Client: My target is a DUF3828 domain-containing protein from Acinetobacter, possibly just one domain of it: MKKYLGLFLLLSSTHASAQTMYCVQTSRDLISELYRDYPVQSTKDLAGASRQVLRQYFDSHLVQLLLREQKCAAKVHGQCNLDFNILSNSQDVADDVAIRVLAANEHQAKLKVGEQILNFKMRMENNCMRIQDIEYQEIGRLKQILSRK

The starting binder is a nanobody, numbered sequentially rather than by an antibody scheme: DVQLVESGGGLVQPGGSLRLSCAYSGSTYSDLPTDWYRQAPGKERELVAGITYDVPASADSTNYADSVKGRFTISRDSAKNTVYLQMNSLKPEDTAVYYCNAQDWEGDTGENYWGQGTQVTVSS

Computed backbone of the complex, before any changes:
Amino acid sequence: MKKYLGLFLLLSSTHASAQTMYCVQTSRDLISELYRDYPVQSTKDLAGASRQVLRQYFDSHLVQLLLREQKCAAKVHGQCNLDFNILSNSQDVADDVAIRVLAANEHQAKLKVGEQILNFKMRMENNCMRIQDIEYQEIGRLKQILSRK
Amino acid sequence: DVQLVESGGGLVQPGGSLRLSCAYSGSTYSDLPTDWYRQAPGKERELVAGITYDVPASADSTNYADSVKGRFTISRDSAKNTVYLQMNSLKPEDTAVYYCNAQDWEGDTGENYWGQGTQVTVSS
């Protein structure tokens, strides 16, 4: 059984009222926090996380789409539009996979995750950096995938 | 376009130290993957050190050629868009033109950009 780390440290703080609202100013730092909290080899299910968890990383529109995906998956008792790990675009990732920044600025963070290239579209929302979308090399943008009926 | 400017080279005696700088501009990105290479007269250009940002570690990941391990240190100041190579315990065989190389991922593939080079001469 893997220990749940990082999130519970925030919950035990006397600042628990701001507990899970991580507020960093750079795309690099948000992406680093995300992969630290949700390692690609982990069994943690980011796409199925609560609204409170999702809004720590994603902007409000993408959170709405992810929550809609969760409702769709529950209704069909399986997969709806999303059938891959959104942080790796892969199911089988080695424990020692390299995750490196290829380019980062206030609008984008391009990562090499093993052999996959992921382009995170970034924006400021309520003065905190958030993920607006993710572009995968061969399958397109996460928002487009999640917007299918 | 990315432009790279090396500086800090010069003439130094064996056992001495130099610090090279590679400043880049013309990119909207920070934390570009950056390498130092060197080329001695009549030899092929060889990798000396490299630096990338490791996402899970939230820190720079560095690598070195065996010939410089323990003597050279690569580092980065992201706020200044500058990569450094601290060279200690210099030997005559470190004499070369030193080049920095950065990848720019403006498109879907990384484009390599090179500086003009800076001469390091280690001579008694």

How does it sit?

Consultant: Every structure and outcome here is computed, and none comes from an assay. The binder's CDR1 lies along target strand residues L102 to N105 and reaches R28 on a helix. CDR2 spans that helix and the strand at I99 to V101, while CDR3 meets target L102, K110 and I117. Substitutions are always in the binder, and each mutant is compared with the parent sequence, the best design so far.

Client: Binder Y53 rests against target R28 and V101, hydrogen-bonds to S32 and pairs backbones with V101. D108 grazes target I117. Is Y53P + D108N beneficial, detrimental or neutral?

Consultant: Strongly detrimental, by prediction. No reliable pose emerges. Proline lacks both the aromatic ring and a backbone NH, which could undo the pairing, though the two substitutions are not separated.

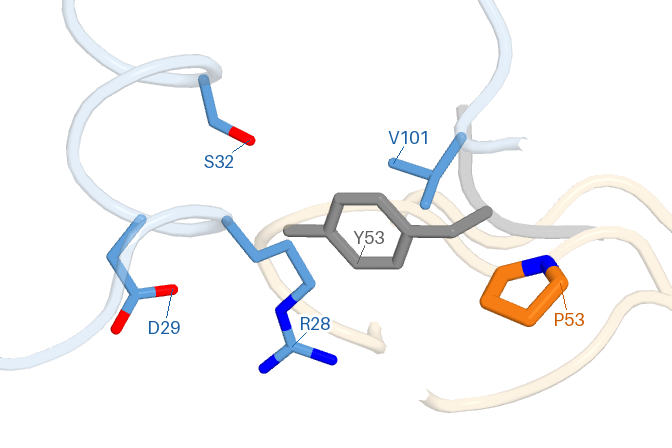
Y53P laid onto the earlier pose near target R28, S32 and V101, with the old side chain gray, the new one orange and target residues blue. Here and below, any dashes link polar atoms that lie close in one sampled model; the text follows the consensus of the predictions, so the two can differ.

Client: S58 in CDR2 hydrogen-bonds to target R36. Does S58A make a stronger binder, a weaker one, or no change?

Consultant: A stronger one, as modelled, so it becomes the parent sequence. Alanine only brushes target S32, and binder D31 loses its packing on R28 but keeps their salt bridge. The serine's bond seems dispensable, but the contacts don't explain the gain.

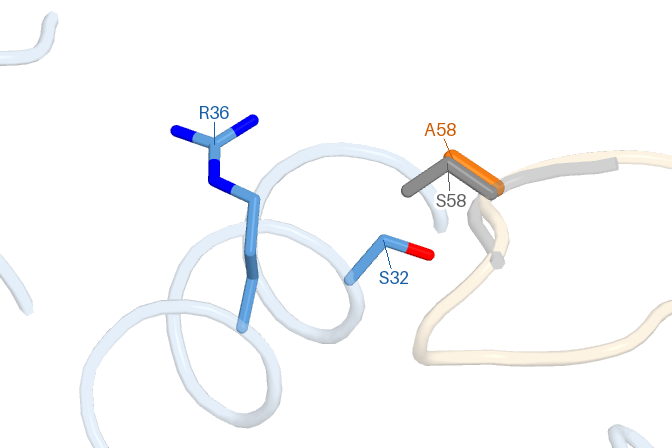
S58A beside target S32 and R36.

Client: T28 in CDR1 hydrogen-bonds to target N105 through backbone and side chain. What happens with T28D?

Consultant: Predicted binding stays about level, so the parent sequence stands. Aspartate loses the backbone bond but still hydrogen-bonds to N105, which may be enough.

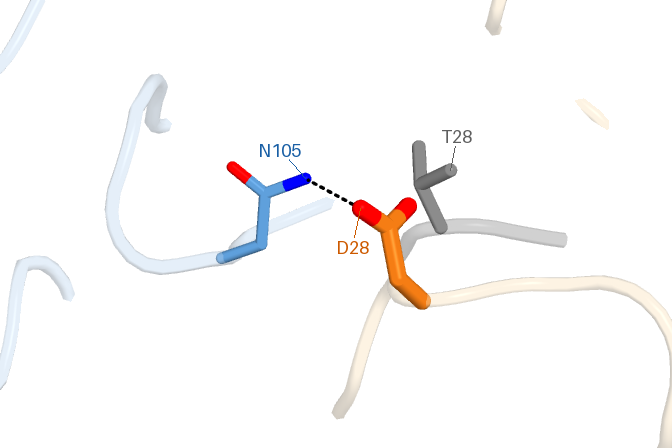
T28D beside target N105.

Client: D31 in CDR1 has that salt bridge to target R28. Would D31F beat the parent sequence?

Consultant: Probably not; it is predicted to fall short. Phenylalanine packs against target R28 and V101 and bonds to A104 backbone to backbone. Elsewhere, binder D108 gains a salt bridge to target K110, D54 loses one to R100, and binder R76 comes near the like-charged R28. The new contacts apparently cannot repay the lost charge pairing.

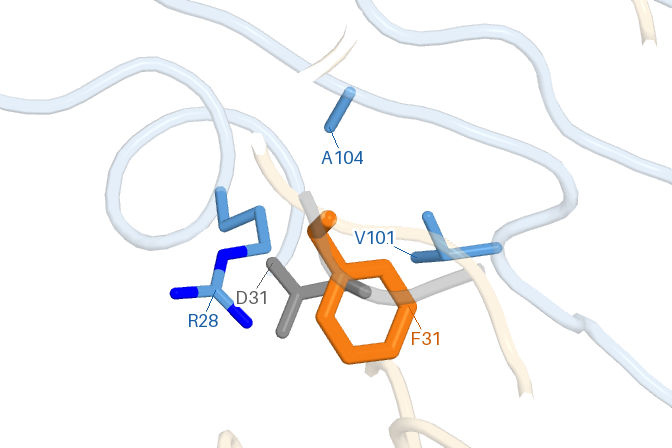
D31F among target R28, V101 and A104.

Client: Y29 in CDR1 lies over target A103, A104 and N105 and hydrogen-bonds to Q108. Should Y29R bind worse?

Consultant: Yes, far worse in the prediction. Arginine scarcely reaches A104. Binder T28 loses its bonds to N105 and S30 its backbone pairing with A104, although E106 picks up N105. A flat ring probably holds this loop against the strand better than a flexible, charged chain.

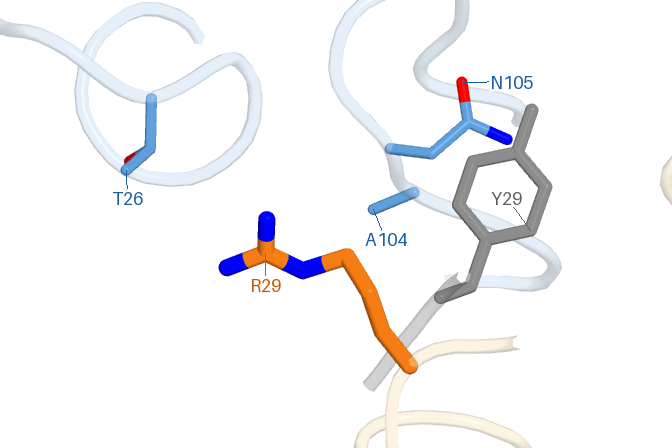
Y29R near target T26, A104 and N105, with the old binder laid onto the new pose.

Client: Y53 still sits against target R28 and V101, with the backbone pairing. Which label suits Y53R?

Consultant: Strongly detrimental, as computed, with no dependable pose. Losing the ring and bringing a positive charge up to target R28 are both plausible causes.

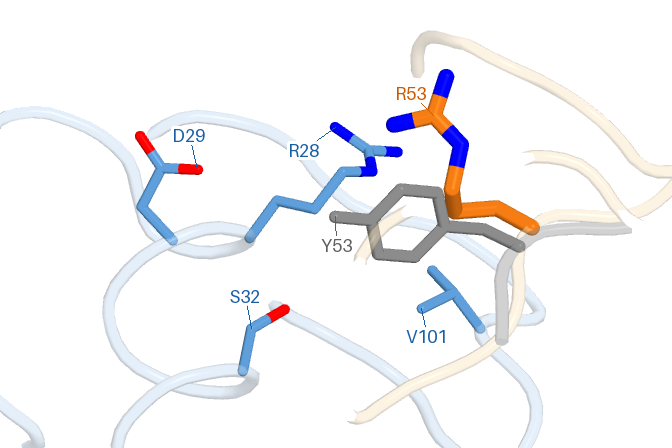
Y53R near target R28, D29, S32 and V101.

Client: D31R replaces the salt-bridge partner of target R28. Stronger, weaker or unchanged?

Consultant: Much weaker by prediction, and the binder finds no convincing placement. Attraction to R28 presumably turns into repulsion.

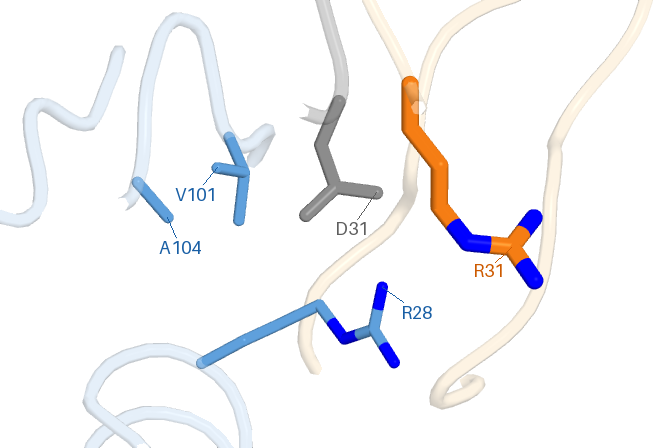
D31R near target R28, V101 and A104.

Client: Y29 covers target A103 to N105. V55 in CDR2 nestles among target I31, Y35, I99, R100 and L111, with backbone bonds to S32 and I99. What does Y29W + V55W do?

Consultant: Predicted binding deteriorates sharply, leaving no trustworthy pose. Tryptophan may be too big for valine's largely hydrophobic pocket, but either substitution could be responsible.

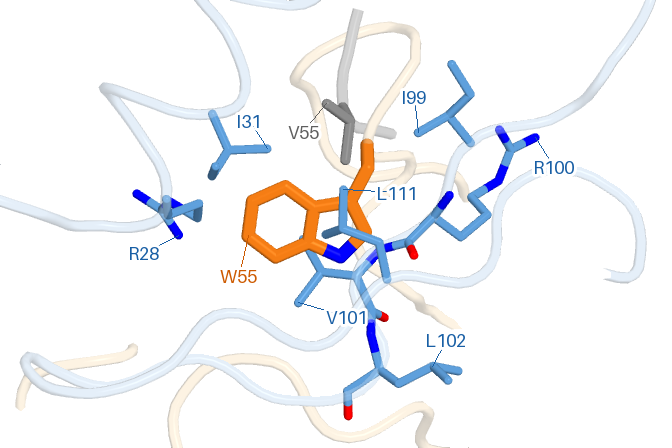
V55W laid onto the earlier pose among target I31, I99, R100 and L111.

Client: Would D31Q, again at the salt bridge to target R28, outdo the parent sequence?

Consultant: Probably not; it is expected to fall far short. Glutamine rests against target R28 and A104, and binder Y53 regains its bond to S32, but the salt bridge is gone. With aromatic, positive and neutral polar replacements all losing, the negative charge looks important.

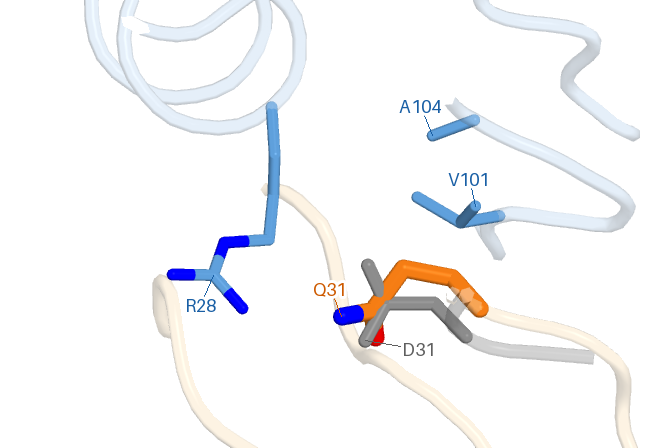
D31Q near target R28, V101 and A104.

Client: P33 in CDR1 leans on target L102, and Y53 on R28 and V101. Should P33S + Y53V bind worse?

Consultant: Yes, it is modelled as far worse, without a credible pose. Serine gives up proline's rigidity and nonpolar surface, while valine lacks tyrosine's reach. Their shares are unknown.

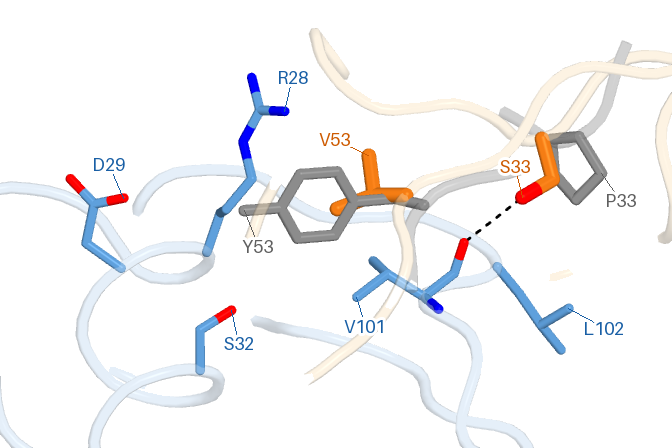
P33S + Y53V near target R28, V101 and L102.

Client: How would you label P33T + Y53D, which changes the same contacts with target L102, R28 and V101?

Consultant: Strongly detrimental in the prediction, again with no settled pose. An acid near R28 evidently doesn't rescue this pair. The missing ring may matter, though P33T could contribute.

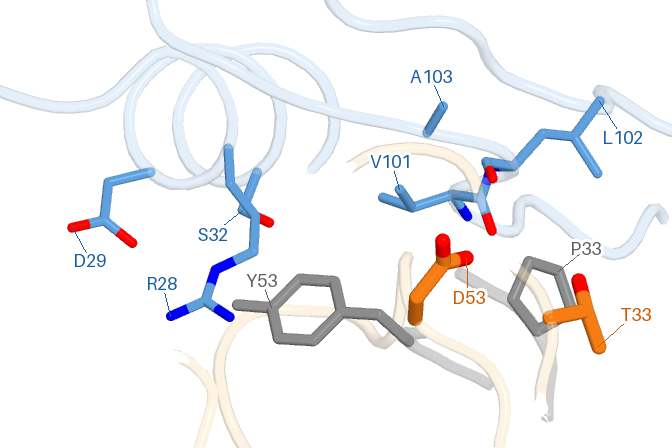
P33T + Y53D laid onto the earlier pose near target R28, V101 and L102.

Client: Y29 covers target A103 to N105 and bonds to Q108, while T52 in CDR2 now only skims R100. Is Y29F + T52V stronger, weaker or the same?

Consultant: Stronger, as predicted, and both substitutions join S58A in the parent sequence. Phenylalanine keeps the ring's contacts and packs against Q108, so the hydroxyl seems unnecessary. Valine settles against R100, perhaps suiting the nonpolar stem of that side chain. Neither can be credited alone.

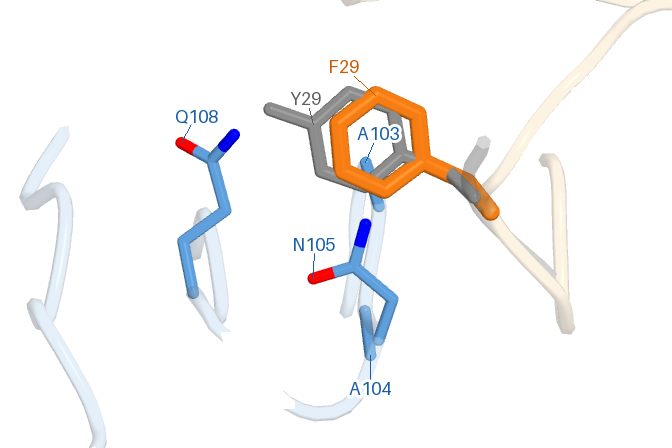
Y29F against target A103, A104, N105 and Q108.

Client: In CDR3, D104 has no lasting contact, while W105 lies on target L102 and I117 with a backbone bond to K110. What happens with D104L + W105Y?

Consultant: Predicted binding stays about level, and neither is kept. Tyrosine preserves tryptophan's contacts, suggesting a smaller ring can serve, and leucine just brushes target A103. Binder D108 gains contact with target Q137, while T28 loses its backbone bond to N105.

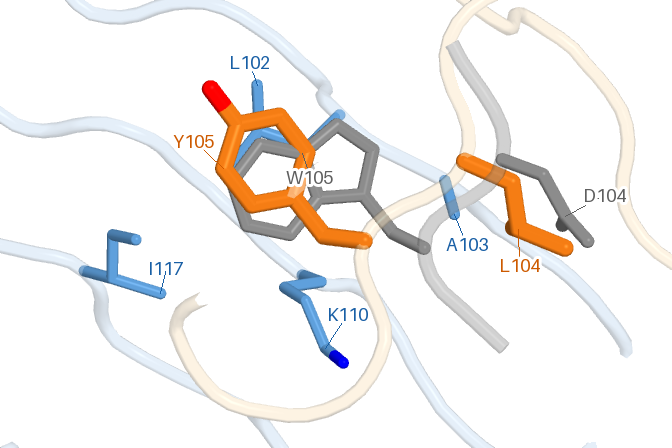
D104L + W105Y near target L102, A103, K110 and I117.

Client: T28 bonds to target N105, and D104 holds nothing steadily. Would T28D + D104L beat the parent sequence?

Consultant: Probably not; they are predicted to be even. Aspartate bonds to and packs against N105 without the backbone bond, and leucine finds no steady partner. Binder S78 reaches target R28 and D108 reaches Q137, to no net benefit. Both positions seem tolerant.

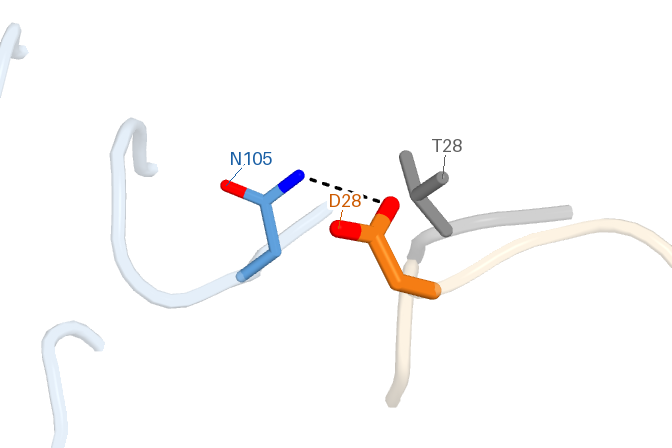
T28D next to target N105.

Client: G110 in CDR3 makes no consistent contact. Should G110P bind worse?

Consultant: No, about the same is expected, so it isn't carried forward. Proline also stays clear of the target, and the loop apparently accepts the stiffer backbone.

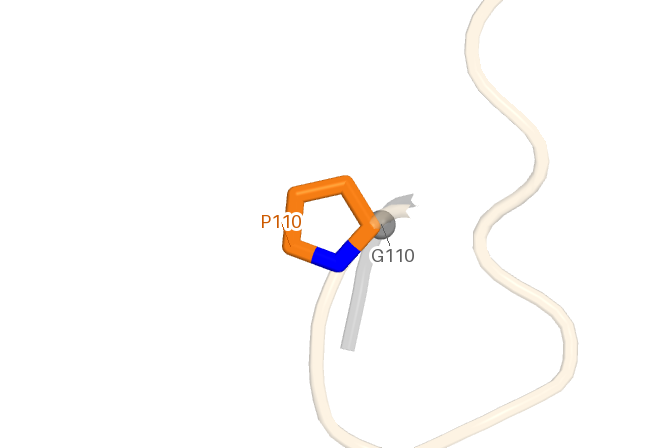
G110P, with no target residue near enough to draw.

Client: L32 in CDR1 grazes target L102, and Y53 lies against R28 and V101. Is L32A + Y53D beneficial, detrimental or neutral?

Consultant: Strongly detrimental by prediction, with no reliable pose. Every mutant lacking Y53 fares this way, which points to the ring, although shortening L32 might also unsettle CDR1.

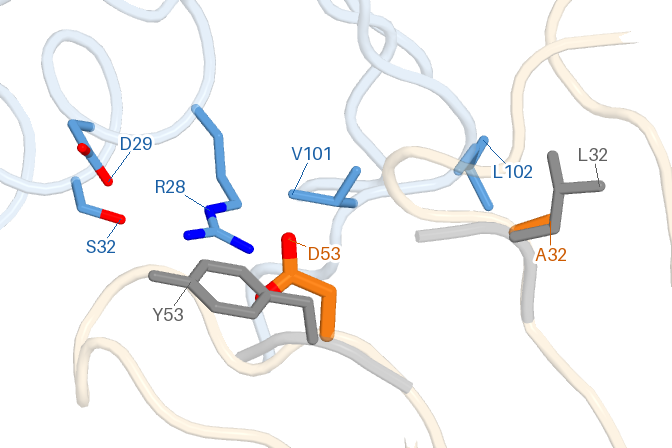
L32A + Y53D laid onto the earlier pose near target R28, V101 and L102.

Client: D108 in CDR3 has no steady partner in this parent sequence. Is D108A stronger, weaker or unchanged?

Consultant: Essentially unchanged, as computed, and not kept. Alanine finds no partner either, so this charge probably contributes little.

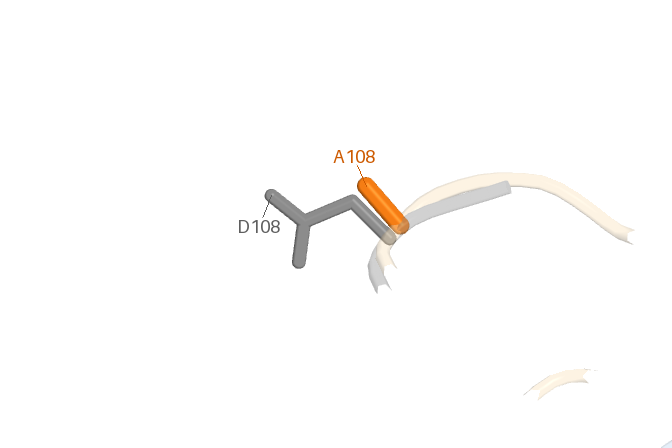
D108A, with no target residue close enough to show.

Client: D54 in CDR2 now only lightly touches target I99 and R100. What happens with D54K?

Consultant: Predicted binding deteriorates greatly. Lysine lies against R100, and neighbouring binder residues shift. V55 loses target Y35, R100 and its backbone bond to S32, packing on S32 instead, while P56 meets R36. A positive charge beside R100 may displace the loop, so even a light contact can restrict what fits.

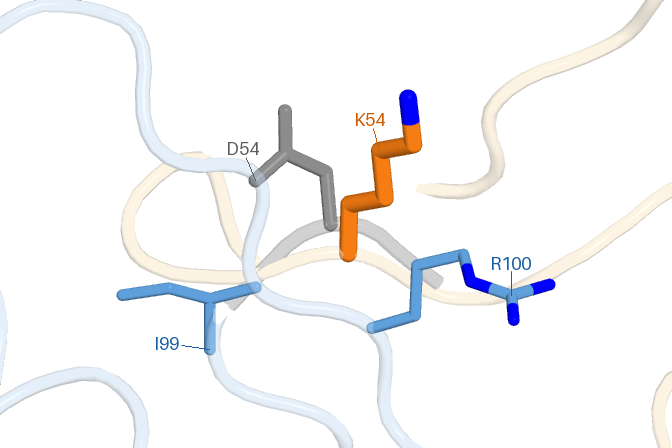
D54K beside target I99 and R100.

Client: Which design is best overall?

Consultant: The one carrying Y29F + T52V + S58A. It is predicted to bind far better than the start, with moderate confidence in the interface: DVQLVESGGGLVQPGGSLRLSCAYSGSTFSDLPTDWYRQAPGKERELVAGIVYDVPAAADSTNYADSVKGRFTISRDSAKNTVYLQMNSLKPEDTAVYYCNAQDWEGDTGENYWGQGTQVTVSS

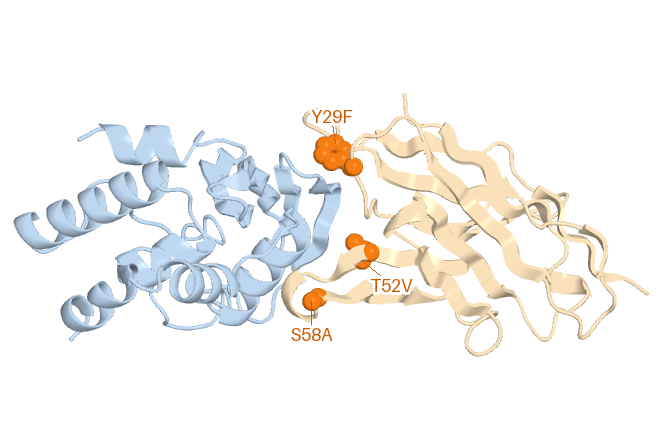
The final complex, with the target pale blue, the binder pale orange and the side chains that differ from the start as orange spheres.

Client: What does this target want from a binder?

Consultant: The predictions favor backbone pairing along its strand, with binder S30, Y53 and V55 meeting target A104, V101 and I99. Around that, they favor an acid at binder 31 for target R28, an aromatic ring at 29 over A103 to N105, and tyrosine at 53 against R28 and V101. The best design also keeps compact V55 between helix and strand, P33 on target L102 and an aromatic at 105 on L102 and I117, with alanine at 58 and valine at 52, the latter seen only alongside F29.

Binder positions 28, 104, 108 and 110 tolerate the substitutions tried, without predicted gain. The predictions argue against giving up D31 or Y53, and against positive side chains at 29, 31, 53 or 54 on this arginine-bearing face of the target.